Researcher: The target is a DUF1801 domain-containing protein from Archaea: MNQGDSMKNESLLSIWIEAKEVIEPLCEGLPVLTDEPGDWRVETPSGRPFITLRIQKSHVGLYLLPMYYHPHIRPQSMDAYLKGKSTFRFVRTKPLPVDGIQDIIERARAMIGTY

The starting nanobody, numbered sequentially along its chain: QVQLVESGGGPVEAGGSLRLSCAASGRDASSYYMAWFRQAPGKEREFLSVLSRKGSLLSIADSVKGRFTMSRDPAKITVYLQMNGLKPEDTAVYYCAATKDLIGSVMRSPSGYDDWGQGTQVTVSS

The two are predicted to dock like this:
């Protein structure tokens, strides 16, 4: 086993665990489509995507459909993590922006039913 | 910045158990990441385990996996290290470490942590 790959995988899993711990309580009562290590997907009550949190090759991706439709809900503190219109990427060489994540998920939840 | 005080070390026979504690104090102590390291004589500090702020296991060293269990109290200012099946090679000074911002690429390195306790000695006799 390559030791470097093992340490990278642990780092990405730790980021995923930490992000899920912040986000999951804010999703109480919402349907969970997938709940596996490294792949967590939450839907709105009507079955639309809400959150996807996945380990990728070099980062953890947080996909937020509400942000695609309501880009103004994104706090400026999260700009450094943004890729495209609906995705944040978290890398193992930077701290997880816990406060910003909590803020954007609270705002995103308020958008359920409006997209 | 937090202050860290370890306790619970001492002599123990091989195969025995010990429970170490580390109490954190200071502004926002419950929001810090906390980890255990150890240092045997003449060796560099060795990473043992780190938990998330809420107490989920983020990483544990293979050398102690299955024997050591780290946990965090509900108030999140104290962490524990339950050590079972102790061996003479576990003899070391055990350190608690903390950081406000954990970076995954250095979470198993002493350089990833800003605050350190003075350590508690564990001595395992055969």
């Amino acid at each position: 086993m390559n030791q470097g790959d093992s340490m990278k995988n642990e780092s990405l899993l730790s980021i995923w665990i930490e992000a899920k711990e912040v986000i999951e309580p804010l999703c109480e009562g919402l349907p969970v489509l997938t709940d596996e290590p490294g792949d967590w997907r939450v839907e709105t009550p009507s079955g639309r995507p809400f959150i996807t949190l996945r380990i990728q090759k070099s980062h953890v991706g947080l996909y937020l459909l509400p942000m695609y439709y309501h880009p103004h809900i994104r706090p400026q503190s999260m700009d450094a993590y943004l890729k495209g219109k609906s995705t944040f990427r978290f890398v193992r060489t930077k701290p997880l922006p816990v406060d910003g994540i909590q803020d954007i998920i609270e705002r995103a939840r308020a958008m359920i039913g409006t997209y | 910045q937090v202050q860290l005080v370890e306790s619970g070390g001492g002599p123990v026979e091989a195969g025995g158990s010990l429970r170490l504690s580390c109490a954190a104090s200071g502004r926002d102590a419950s929001s810090y990441y906390m980890a255990w390291f150890r240092q045997a004589p003449g060796k560099e500090r060795e990473f043992l385990s780190v938990l998330s702020r809420k107490g989920s296991l983020l990483s544990i060293a293979d050398s102690v996996k299955g024997r050591f269990t780290m946990s965090r109290d509900p108030a999140k200012i104290t962490v524990y290290l339950q050590m079972n099946g102790l061996k003479p090679e576990d003899t070391a000074v055990y350190y608690c470490a903390a950081t406000k911002d954990l970076i995954g690429s250095v979470m198993r390195s002493p350089s990833g942590y800003d605050d350190w306790g003075q350590g508690t000695q564990v001595t395992v006799s055969s």

All structures and binding effects here are computed, not measured.

What does the nanobody mutation D101N, in CDR3, do?

Modeller: It is predicted to be harmless, with no clear gain. Asn101 rests against the target's Pro95 just as Asp101 does, so the charge seems to matter little in this setting. The starting design remains the running best.

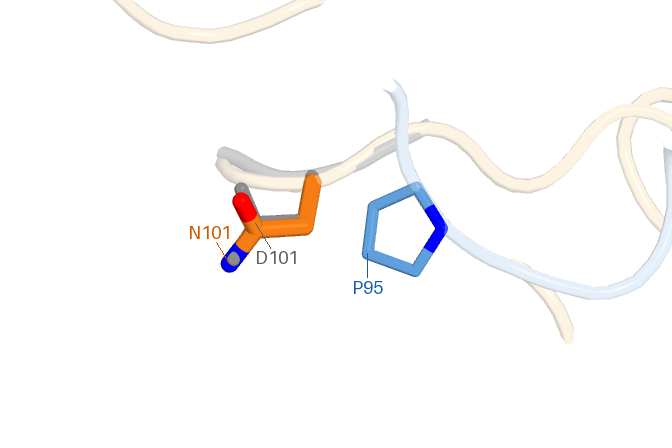
D101N beside the target's Pro95, with the old side chain gray, the new one orange and target residues blue. Only one of the repeated predictions is pictured each time, with dashes for its possible hydrogen bonds; the text follows the consensus of the predictions, so the two can differ.

Researcher: How about Y33K in CDR1 together with S105D in CDR3?

Modeller: The pair is predicted to bind much more tightly and becomes the running best. Tyr33 hydrogen-bonds to the target's Glu18, whereas Lys33 forms a salt bridge with it. Asp105 keeps serine's backbone pairing with the target's Arg92, adding a salt bridge to that arginine and hydrogen bonds to Ser11. Both mutations supply complementary charges, so neither can take sole credit.

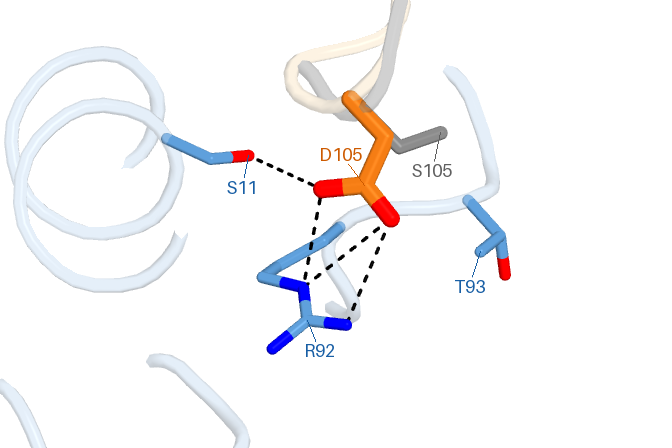
S105D with the target's Ser11, Arg92 and Thr93.

Researcher: And L58V, in CDR2?

Modeller: That is predicted to diminish binding sharply and is dropped. Leu58 lies across Ser14, Ile17 and Glu18 on a target helix, while valine reaches only Ser14. The shorter side chain probably leaves too much of this patch uncovered.

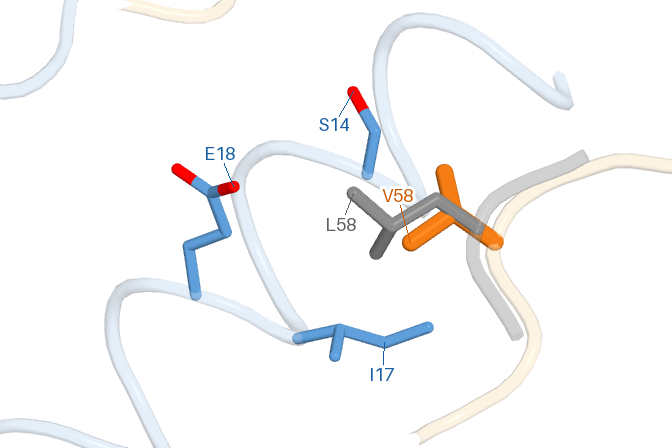
L58V with the target's Ser14, Ile17 and Glu18.

Researcher: What happens with I103N, in CDR3?

Modeller: It is predicted to be very harmful, so Ile103 stays. Isoleucine covers Thr93, Lys94 and Pro95 in a target loop. Asparagine hydrogen-bonds to the Thr93 backbone but loses the other residues, and the binder's Asp105 lets go of the target's Ser11. A polar bond seems a poor trade for that nonpolar cover.

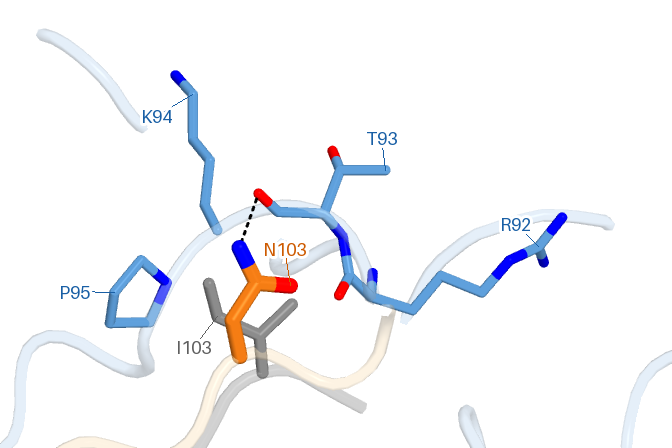
I103N with the target's Arg92, Thr93, Lys94 and Pro95.

Researcher: What about S56G, in CDR2?

Modeller: This variant is predicted to bind more weakly and is set aside. Ser56 hydrogen-bonds to the target's Glu21, which glycine only grazes. The missing hydroxyl is the likely cost.

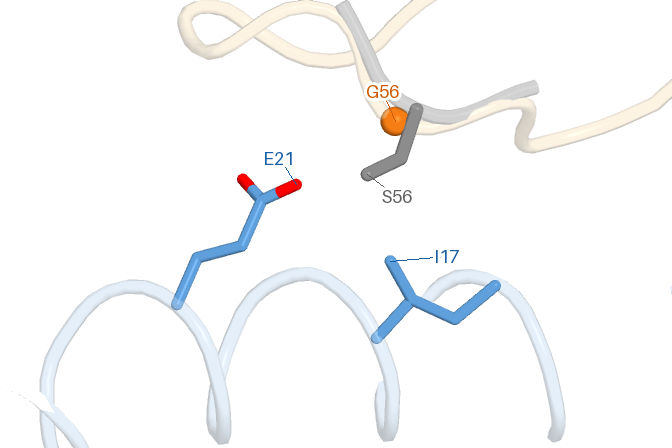
S56G with the target's Ile17 and Glu21.

Researcher: And S59G, in the same loop?

Modeller: The mutation is predicted to leave binding essentially unchanged, and the running best keeps serine. In this design Ser59 hardly meets the target's Glu10, and glycine is no different, so there is apparently little to lose.

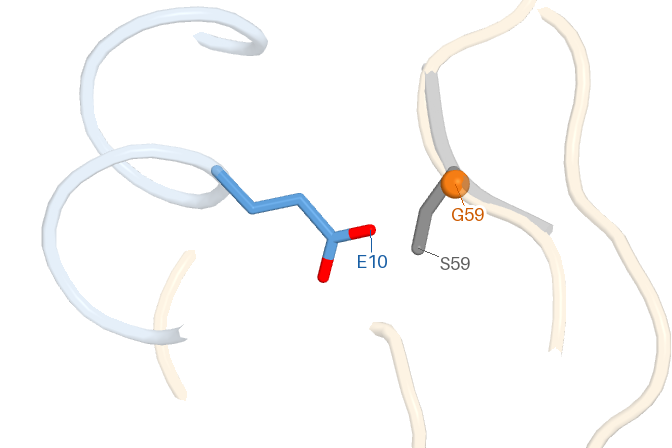
S59G with the target's Glu10.

Researcher: What comes of L57W in CDR2 with D101K in CDR3?

Modeller: Together they are predicted to diminish binding greatly, and neither is kept. Beforehand, Leu57 just brushes the target's Ile17 and Asp101 leans on Pro95. The variant cannot be placed reliably, so contacts cannot show whether the added bulk, the reversed charge or both are responsible.

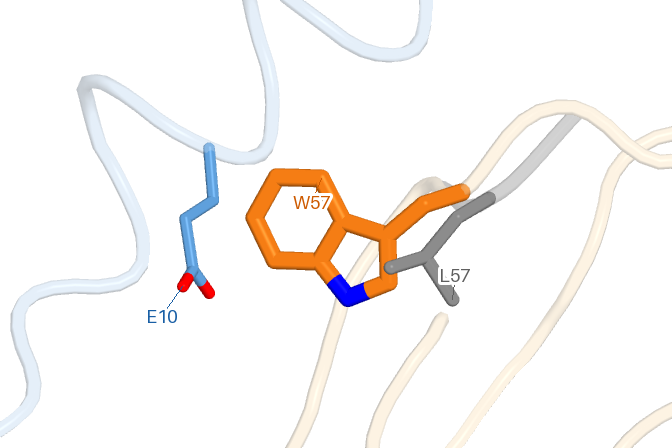
L57W with the target's Glu10.

Researcher: Suppose K54N, in CDR2, is combined with I103N?

Modeller: The combination is predicted to bind far more weakly and is discarded. Lys54 normally lies against the target's Glu21 and hydrogen-bonds to its backbone, while Ile103 covers Thr93 through Pro95. No trustworthy arrangement emerges for the variant. Since I103N is very damaging alone, this round says little about K54N.

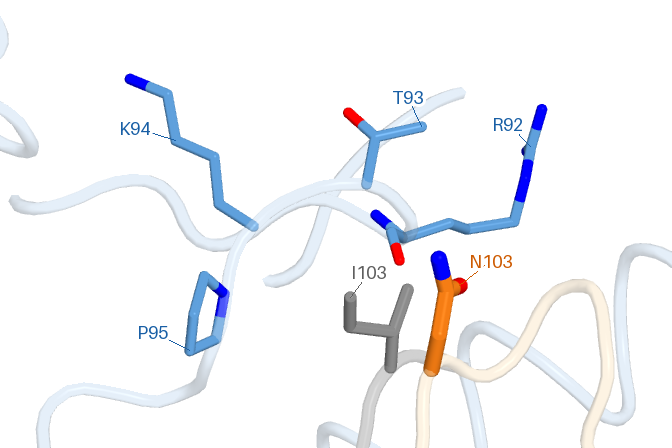
I103N with the target's Arg92, Thr93, Lys94 and Pro95.

Researcher: How does K33T, in CDR1, fare?

Modeller: It is predicted to boost binding, giving a new running best. Threonine replaces lysine's salt bridge to the target's Glu18 with a hydrogen bond. The binder's Arg53 gains a backbone hydrogen bond to Glu18 and settles against Glu21 and Val22, though Asp101 leaves the target's Pro95. A compact polar residue may let CDR2 sit closer to the helix.

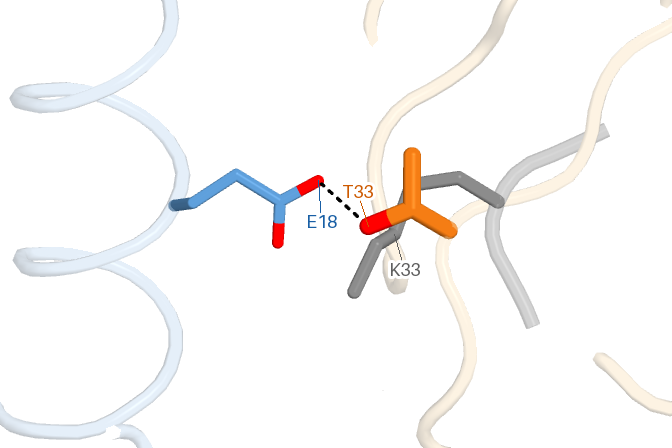
K33T with the target's Glu18.

Researcher: What does L58G do in CDR2?

Modeller: It is predicted to be strongly harmful, and leucine is retained. Glycine has no side chain to cover the target's Ser14, Ile17 and Glu18, and the variant's position on the target is uncertain. As with valine, lost packing is a plausible cause.

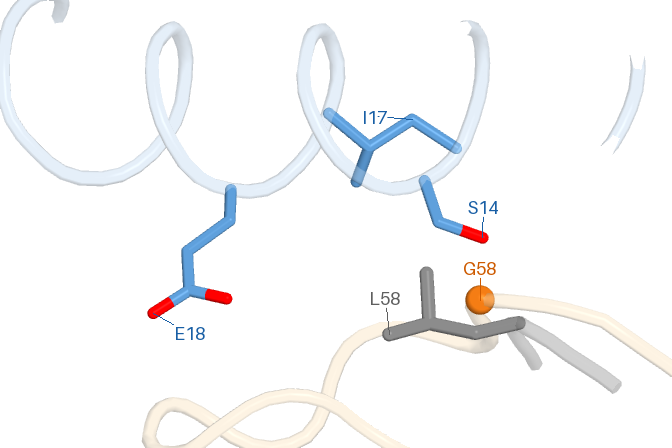
L58G with the target's Ser14, Ile17 and Glu18.

Researcher: And T33A, in CDR1?

Modeller: Alanine is predicted to diminish binding severely, so Thr33 stays. The hydrogen bond to the target's Glu18 disappears, Ala33 makes no lasting contact, and the nanobody sits differently. Tyrosine, lysine and threonine all offer Glu18 a polar partner, which suggests that this interaction helps hold the orientation.

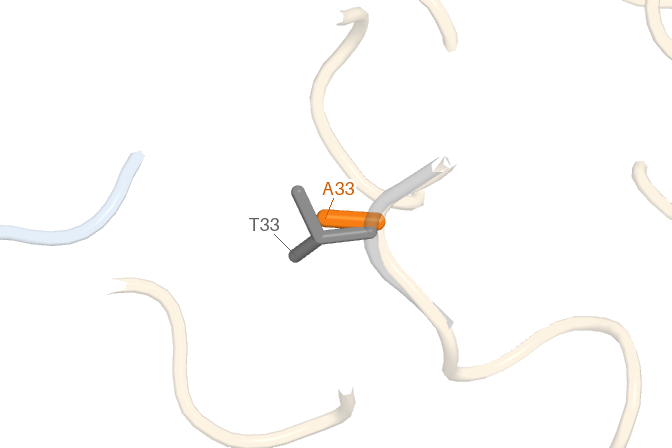
T33A, with the old binder laid onto the new pose and no target residue near enough to draw.

Researcher: What about S59Y, in CDR2?

Modeller: That variant is predicted to bind much more weakly and is not kept. In the running best, Ser59 now touches and hydrogen-bonds to the target's Glu10. With tyrosine, the complex is too uncertain to read. Glycine was tolerated in an earlier design, so crowding by the ring is a reasonable guess.

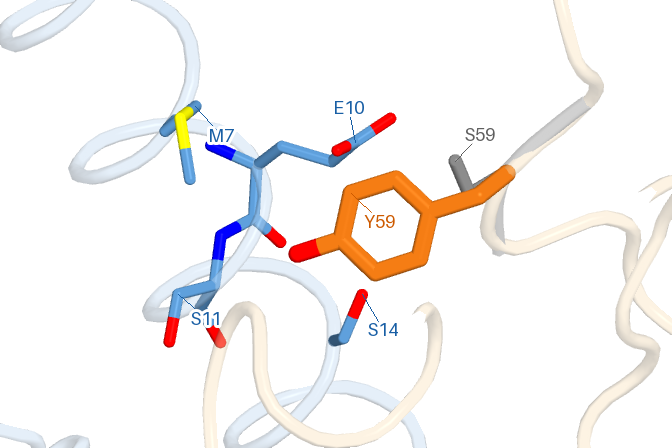
S59Y laid onto the earlier design's pose, with the target's Met7, Glu10, Ser11 and Ser14.

Researcher: What does D101N, in CDR3, do on the current running best?

Modeller: Here it is predicted to be helpful and is carried forward. Asp101 hydrogen-bonds to the target's backbone at Val98, whereas Asn101 does so at Leu96. The binder's Lys100 takes up packing on Val98 as Arg53 leaves it, Leu102 meets Glu18 as Leu58 leaves it, and Arg53 adds a backbone bond to Glu21. The same mutation made no clear difference in the first round, so its value seems to depend on the surrounding residues.

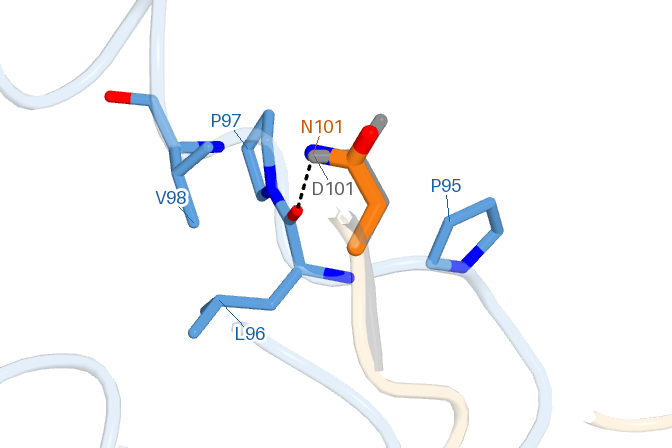
D101N with the target's Pro95, Leu96, Pro97 and Val98.

Researcher: How about L58Y in CDR2 with D105Y in CDR3?

Modeller: These are predicted to be highly harmful together, and both are dropped. Tyr58 covers the target's Ser14 and Ile17 as leucine does. Tyr105 keeps the backbone pairing with Arg92 and touches Thr93, but lacks aspartate's salt bridge to Arg92 and bonds to Ser11. The binder's Thr33 and Arg53 also lose hydrogen bonds to the target helix. Losing aspartate may matter, but neither mutation is isolated.

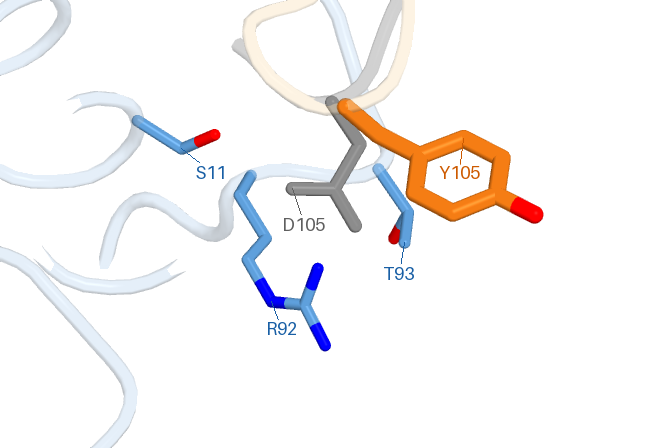
D105Y with the target's Ser11, Arg92 and Thr93.

Researcher: And N101D with L102F, both in CDR3?

Modeller: The pair is predicted to diminish binding substantially, leaving the running best unchanged. Asn101 and Leu102 both hydrogen-bond to the target's Leu96 backbone, and Leu102 nestles against Ser14, Ile15 and Glu18. The variant has no dependable placement. It undoes a favorable mutation, and phenylalanine may be too bulky, but their shares are unclear.

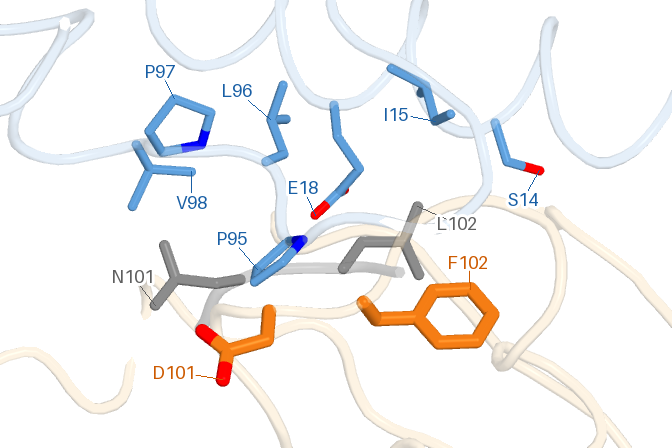
L102F and N101D laid onto the earlier design's pose, with the target's Ser14, Ile15, Glu18, Pro95, Leu96, Pro97 and Val98.

Researcher: Which design is best overall?

Modeller: The one carrying Y33T, D101N and S105D, which is predicted to bind far more tightly than the start, with a confidently modelled interface.

Its sequence is: QVQLVESGGGPVEAGGSLRLSCAASGRDASSYTMAWFRQAPGKEREFLSVLSRKGSLLSIADSVKGRFTMSRDPAKITVYLQMNGLKPEDTAVYYCAATKNLIGDVMRSPSGYDDWGQGTQVTVSS

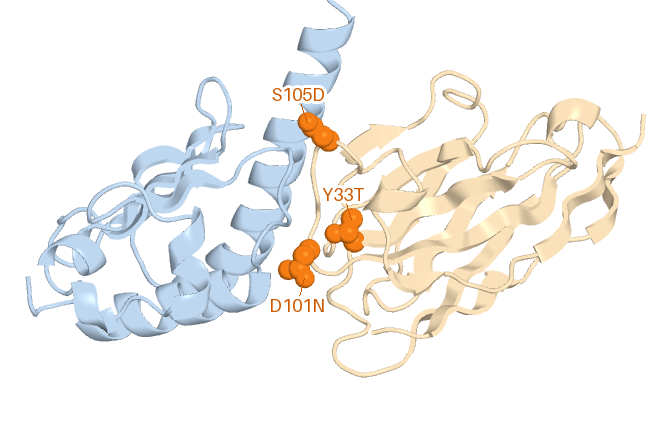
The whole final complex, with the target pale blue, the binder pale orange and side chains that differ from the start as orange spheres.

Researcher: What does this target want from a binder?

Modeller: Along the target's acidic helix, the predictions favor small hydrogen-bonding side chains: the binder's Thr33 for Glu18, and Ser56, alongside Ser52, for Glu21. Binder position 58 suits leucine, long enough to cover the target's Ser14 and Ile17, while position 59 suits something small.

At the target's loop, they favor nonpolar Ile103 over Thr93 through Pro95 and, once Thr33 and Asp105 are present, neutral Asn101 beside Leu96. Asp105 complements the target's Arg92 and Ser11, although it is never changed alone. The binder's Arg53, Leu102, Gly104, Met107 and Arg108 also carry contacts, with their individual importance untested.

The predictions argue against shortening the binder's Leu58, making Ile103 polar, stripping the hydroxyl from Thr33 or Ser56, and putting tyrosine at 59. Aromatics at 57, 58, 102 and 105 also warrant caution, though each appears only in a paired mutation.